Substitutions in a minibinder against a LuxR family transcriptional regulator

The starting design is an 80-residue minibinder that rests its third and fourth helices against a LuxR family transcriptional regulator from Rhodospirillales. All structures and effects described here are computed predictions, and none has been tested experimentally.

Target sequence, possibly one domain of the protein: MNDGQADIPSLTPREKQCLTHLALGLRVQELADRIGISTKTAEKQIASARKKLGAATRDQAVAIAINLKLI

Starting binder: MKISIKELKEILKKAFEKTGNGEKAIKEAIKEIAKIDPEVARMYKRFARIVTNNLKFKSVKEEGEFHVELFARLKELAQQ

The two are predicted to dock like this:
């Protein structure tokens, strides 16, 4: 059984959406408004993605997601 | 968005081809995008900082292609 997900963190669609907007240079409040969620929810999604990717910062999480082609 | 995806790609491609230098290309692109859509120029400035601080490229050509493809793709996806 081969499963490519074993080597790459699994991000939810909302986590990917938040990282995509961060990559586009939006601030968290701006992306939350754009997506239609609260800033608190966006912050939770970003923190979850950052943990999954093992990133020390939001910018690093974005860069890792880009390198792994998750966004 | 006042700038089209096609216009954005053209500006980015020209800036990187014209200057041959990543830092100068980014500054030129920001200036040209701002003439059409200042909000997208602000977004691109932040995008470019994230990429420059966290990714490395073998050449200015590779860097330019990355900026063109990724930023335009992300803008397109975010509009859906």
């Amino acid at each position: 059984m081969n499963d490519g997900q074993a080597d790459i963190p699994s991000l939810t669609p909302r986590e990917k959406q938040c990282l995509t907007h961060l990559a586009l240079g939006l601030r968290v409040q701006e992306l939350a408004d754009r997506i239609g969620i609260s800033t608190k929810t966006a912050e939770k999604q970003i923190a979850s993605a950052r943990k999954k990717l093992g990133a020390a910062t939001r910018d690093q999480a974005v860069a890792i997601a880009i390198n792994l082609k998750l966004i | 968005m006042k700038i089209s995806i096609k216009e954005l790609k053209e500006i980015l491609k020209k800036a990187f081809e014209k200057t041959g230098n990543g830092e100068k290309a980014i500054k030129e692109a920001i200036k040209e995008i701002a003439k059409i859509d200042p909000e997208v120029a602000r977004m691109y400035k932040r995008f470019a900082r994230i990429v420059t601080n966290n990714l490395k490229f073998k050449s200015v050509k590779e860097e330019g292609e990355f900026h063109v493809e990724l930023f335009a793709r992300l803008k397109e996806l975010a509009q859906q």

On binder helix 3, Arg42 and Arg46 pair with target Glu30, while Met43, Ile50 and Asn54 lie against target Leu24, Asp59, Val62 and Ala63. Helix 4 covers target His21, Ala23, Leu24 and Ile66. Each mutant is compared with the parent sequence, meaning the best design up to that point.

The first mutant, p.Leu55Asn, alters a binder loop leucine that grazes target Ala63 and Asn67. The model predicts a weaker interface. The mutant cannot be placed reliably on the target, so a preference for a nonpolar residue here is only an inference.

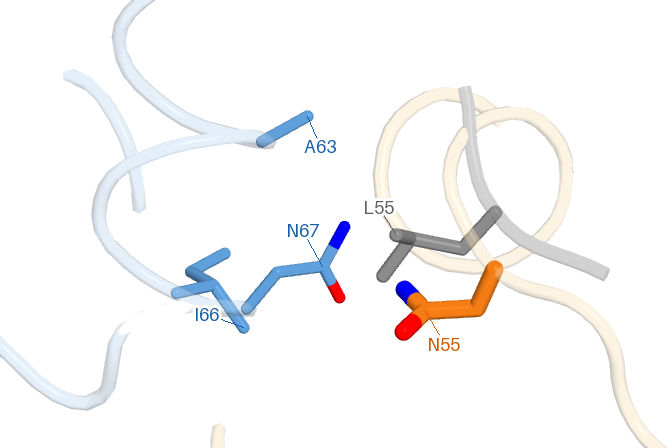
Binder p.Leu55Asn, overlaid on the parent's pose near target Ala63, Ile66 and Asn67, with the old side chain gray, the new one orange and target residues blue. In every panel, a dashed line is a polar contact in that particular model; the text counts only contacts that most of the models share.

The substitution p.Arg42Leu replaces a helix 3 arginine that forms a salt bridge with target Glu30. In predicted binding, mutant and parent sequence tie. Leu42 makes no lasting target contact, which suggests that the bridge contributes little.

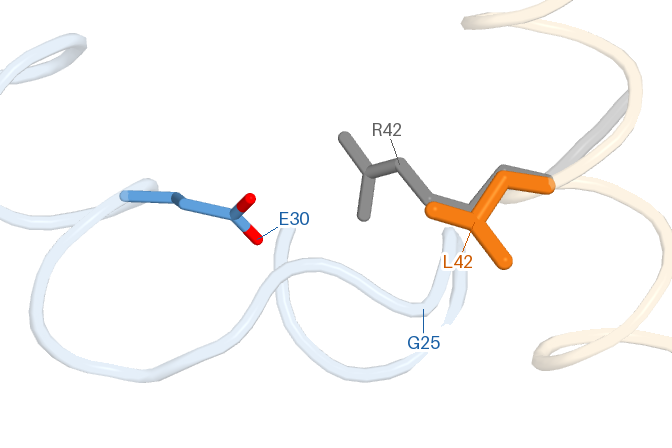
Binder p.Arg42Leu with target Gly25 and Glu30.

With p.Leu55Ile, the loop leucine at the edge of target Ala63 and Asn67 becomes its branched isomer. This binder is predicted to be comparable to the parent sequence. Ile55 rests against Ala63 and, unlike asparagine, keeps the position nonpolar, which may explain the tolerance.

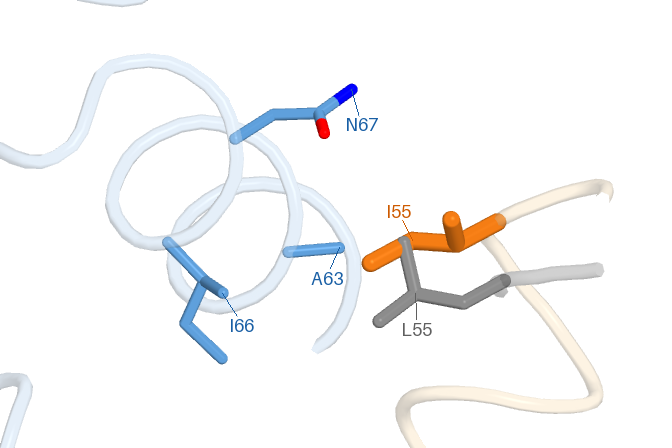
Binder p.Leu55Ile with target Ala63, Ile66 and Asn67.

On helix 4, p.Lys75Val shortens a side chain that lies against target Leu24. The predicted effect on binding is neutral. Val75 only brushes Leu24, so the lysine's packing appears dispensable.

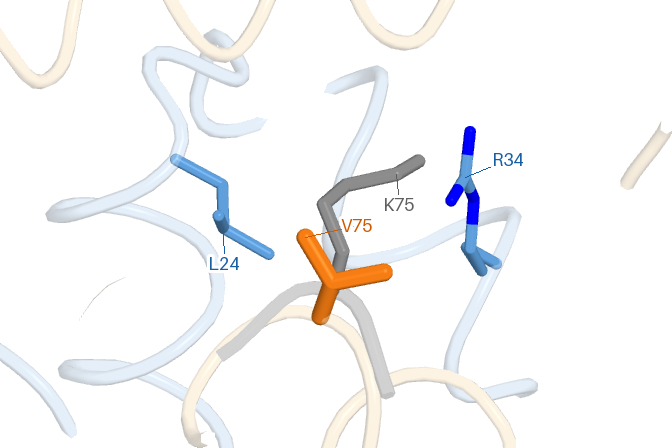
Binder p.Lys75Val with target Leu24 and Arg34.

The mutant p.Phe71Val removes a helix 4 ring that also sits on target Leu24. Its computed binding is worse than that of the parent sequence. No dependable bound arrangement emerges, but valine is plausibly too short to cover the leucine.

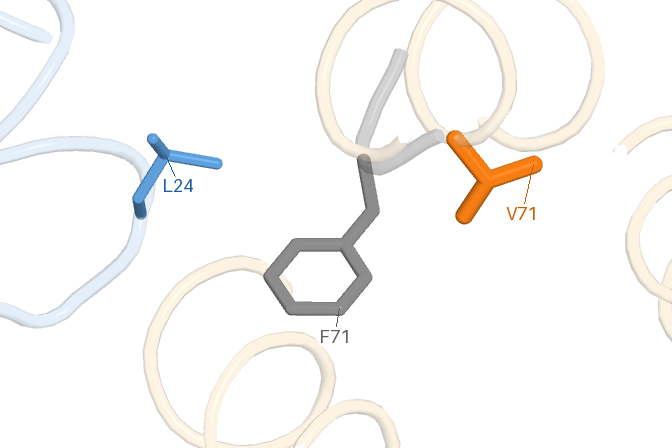
Binder p.Phe71Val with target Leu24.

In p.Ala78Leu, a helix 4 alanine touching target His21 is enlarged. In the model, the mutant looks like neither a better nor a worse binder. Leu78 reaches target Leu24 as well as His21, so extra contact alone does not seem to bring a gain.

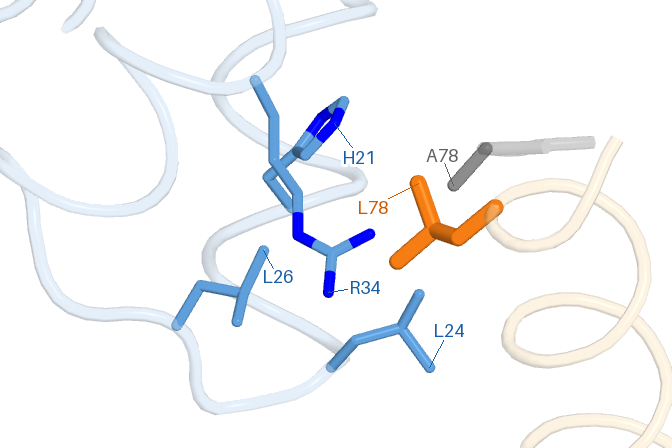
Binder p.Ala78Leu with target His21, Leu24, Leu26 and Arg34.

The substitution p.Arg46Asn replaces a helix 3 arginine that lies on the target's loop residue Gly25, hydrogen-bonds to its backbone and pairs with target Glu30. The model predicts a much stronger interface, and this mutant becomes the parent sequence. Asn46 gives up the salt bridge, hydrogen-bonds to the backbone of target Leu22 and Ala23, and touches Leu24 and Gly25. Binder Phe47 now meets target Ile66, binder Arg49 pairs with target Asp59, and binder Ile50 reaches target Ala63, although binder Leu74 leaves target Leu24. The end of a helix exposes backbone carbonyls, and a short amide probably satisfies them while letting helix 3 settle closer.

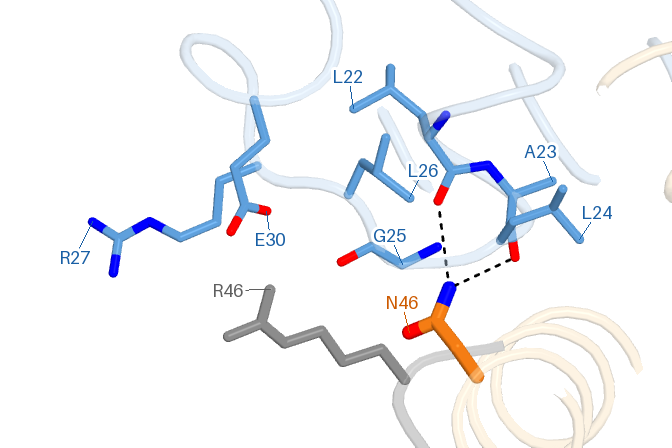
Binder p.Arg46Asn with target Leu22 through Arg27 and Glu30.

On helix 1, p.Ala15Thr changes a residue with no persistent target contact. The predicted effect on binding is strongly negative. Thr15 also stays off the target, yet binder Arg73 and Leu77 lose their packing on target Ile71, and binder Leu74 loses target Ile66. The larger, branched side chain may disturb the binder's own packing and displace helix 4.

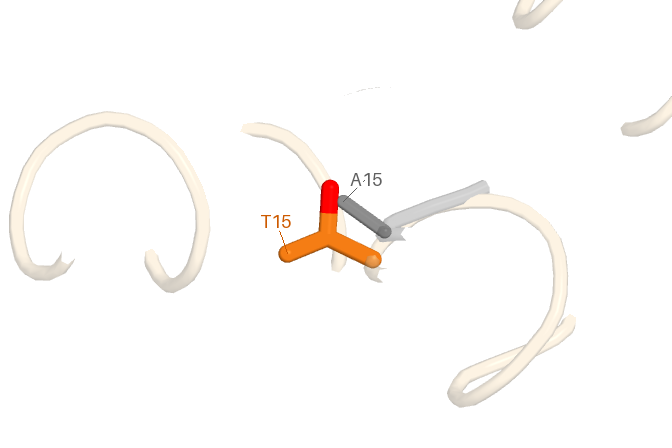
Binder p.Ala15Thr, with no target residue near enough to draw.

The mutant p.Asn46Gln adds a methylene to the side chain that bonds to the backbone of target Leu22 and Ala23. Computed binding is far worse than for the parent sequence. Gln46 touches only Gly25, and both hydrogen bonds disappear. Binder Phe47, Ile50 and Leu55 lose target Ile66, Ala63 and Asn67, respectively, while binder Leu74 regains target Leu24. Since the amide is retained, side-chain length appears decisive.

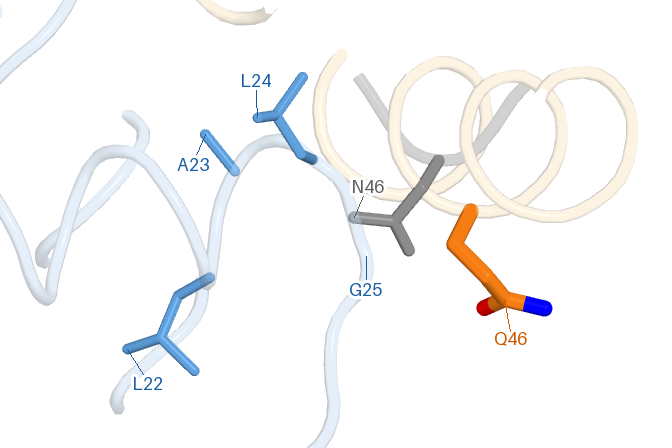
Binder p.Asn46Gln with target Leu22, Ala23, Leu24 and Gly25.

Next, p.Lys75Val replaces the lysine lying on target Leu24 again, now alongside Asn46. In the model this looks like a better binder, and it becomes the parent sequence. Val75 makes only glancing contact with Leu24, and binder Arg73 lets go of target Ile71, so the contacts do not explain the gain. The earlier neutral result suggests that the effect depends on the residue at position 46.

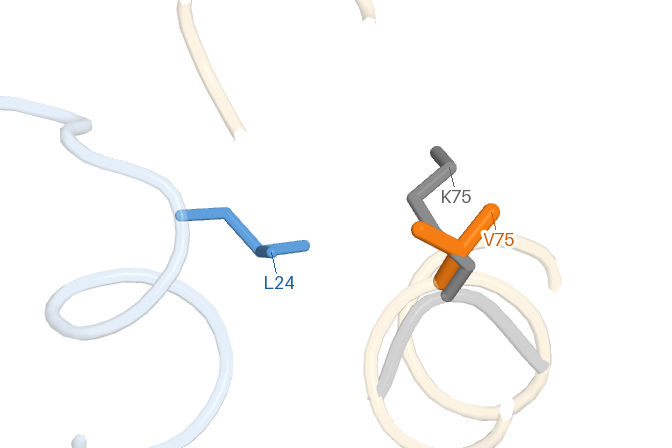
Binder p.Lys75Val with target Leu24.

The substitution p.Phe66Tyr adds a hydroxyl to a helix 4 ring resting on target Ile66 and Asn67. The model predicts a weaker interface. Tyr66 keeps only Ile66, and binder Leu55 loses target Ala63, even though binder Arg73 recovers target Ile71. The hydroxyl may fit poorly at this edge of the interface.

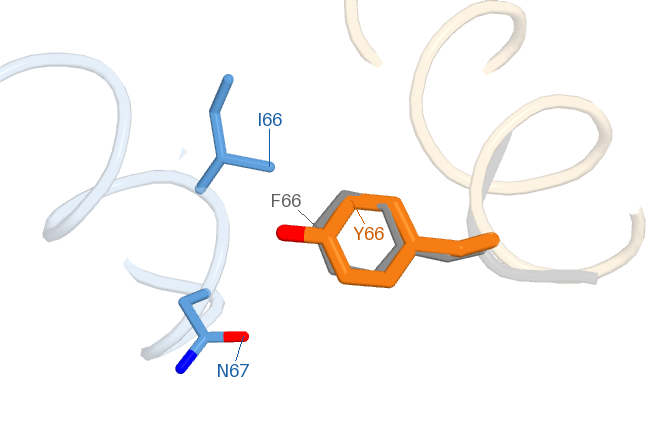
Binder p.Phe66Tyr with target Ile66 and Asn67.

In p.Glu63Met, a helix 4 glutamate with no stable target contact becomes nonpolar. Predicted binding favors the parent sequence. Met63 likewise stays clear of the target, and added packing between binder Asn46 and target Leu24 does not account for the decline. An effect on the binder's charge or fold is possible.

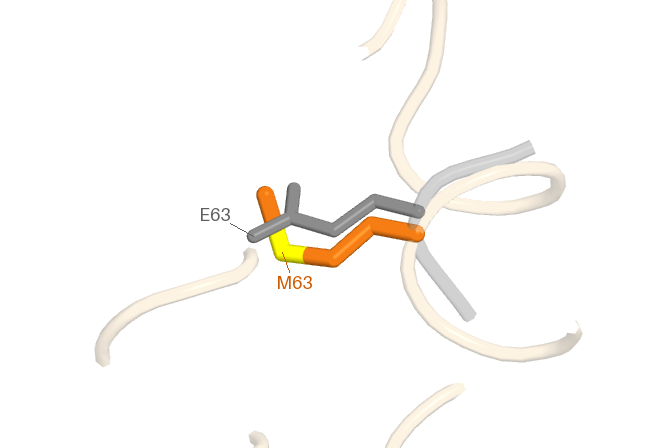
Binder p.Glu63Met, with no target residue near enough to draw.

With p.Phe66Leu, the ring on target Ile66 and Asn67 gives way to an aliphatic side chain. This binder is predicted to be comparable to the parent sequence. Leu66 just skims target Ile66, which also loses binder Phe47 and Leu74. New contacts may compensate, including a salt bridge from binder Glu39 to target Arg34 and a hydrogen bond between the backbones of binder Phe47 and target Ala23. Taken with the tyrosine result, this suggests that nonpolar character matters more here than aromaticity.

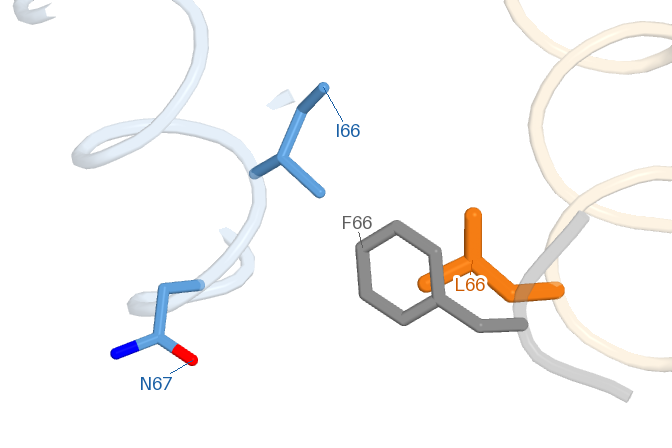
Binder p.Phe66Leu with target Ile66 and Asn67.

The mutant p.Leu70Ser puts a small polar residue in place of a helix 4 leucine that leans on target Ile66. The predicted effect on binding is positive, and it becomes the parent sequence. Ser70 hardly reaches Ile66, while binder Arg73 again lies against target Ile71 and hydrogen-bonds to its backbone. Reduced bulk may let helix 4 seat better. The Arg73 contacts alone are a doubtful explanation, since p.Phe66Tyr also restores them.

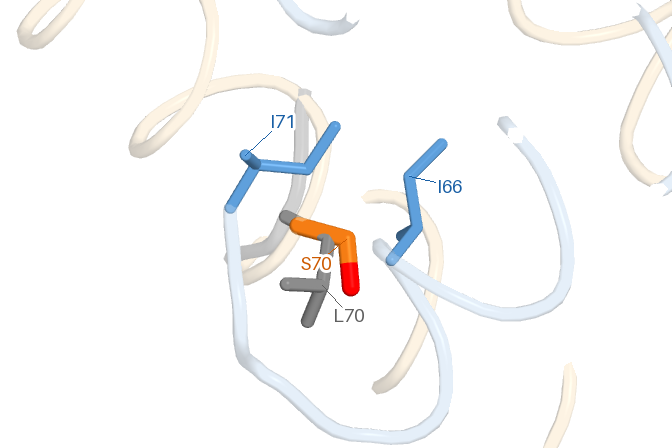
Binder p.Leu70Ser with target Ile66 and Ile71.

On helix 3, p.Phe47Arg exchanges a ring touching target Ile66 for a charged side chain. Computed binding is far worse than for the parent sequence. The binder shifts, placing Arg47 on target Leu24 and Gly25. Binder Asn46 loses its hydrogen bonds to the target backbone and binder Met43 leaves target Leu24, while binder Ile50 and Asn54 make new contacts. The nonpolar patch probably cannot accommodate the charge in the previous arrangement.

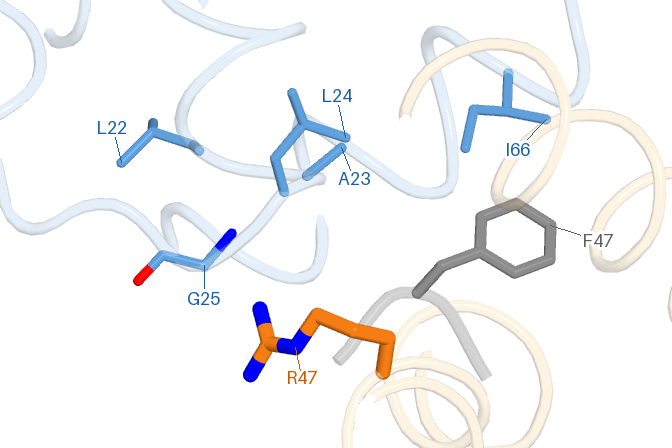
Binder p.Phe47Arg with target Leu22 through Gly25 and Ile66.

The substitution p.Leu77Gln changes a helix 4 leucine in contact with target Ile71. In the model, the mutant looks like neither a better nor a worse binder, and it is not retained. Gln77 hydrogen-bonds to target Thr20 instead, apparently an even trade.

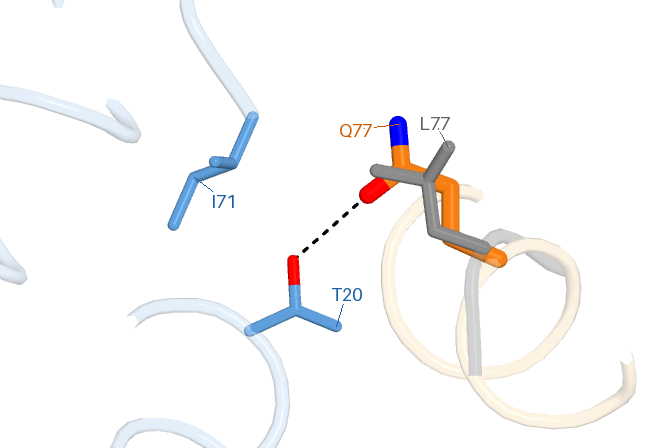
Binder p.Leu77Gln with target Thr20 and Ile71.

The best design overall is p.Arg46Asn/p.Leu70Ser/p.Lys75Val, which is predicted to bind far better than the starting design and has a confidently modelled interface.

Final binder: MKISIKELKEILKKAFEKTGNGEKAIKEAIKEIAKIDPEVARMYKNFARIVTNNLKFKSVKEEGEFHVESFARLVELAQQ

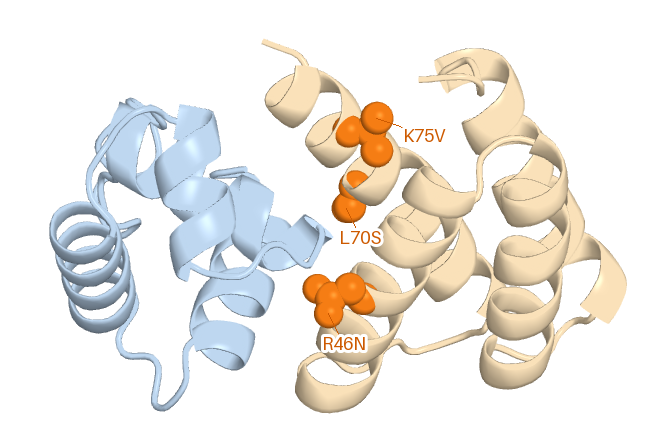
The final complex, with the target pale blue, the binder pale orange and side chains that differ from the start as orange spheres.

Against this target, the predictions most strongly favor asparagine at binder position 46, where it bonds to the backbone of target Leu22 and Ala23. Around it they favor nonpolar cover, with binder Met43 and Phe71 on target Leu24, binder Phe47 and Leu74 on target Ile66, and binder Ile50 on target Val62 and Ala63. Binder Arg49 adds a salt bridge to target Asp59, although positions 43, 49, 50 and 74 are not varied and their roles rest on modelled contacts alone.

Elsewhere on the binder, the predictions accept leucine or isoleucine at 55 and phenylalanine or leucine at 66, and they prefer the smaller Ser70 and Val75 with Asn46 present. They disfavor the longer glutamine or arginine at 46, arginine at 47, asparagine at 55, tyrosine at 66 and valine at 71. They also favor keeping Ala15 and Glu63, even though neither holds a contact with the target.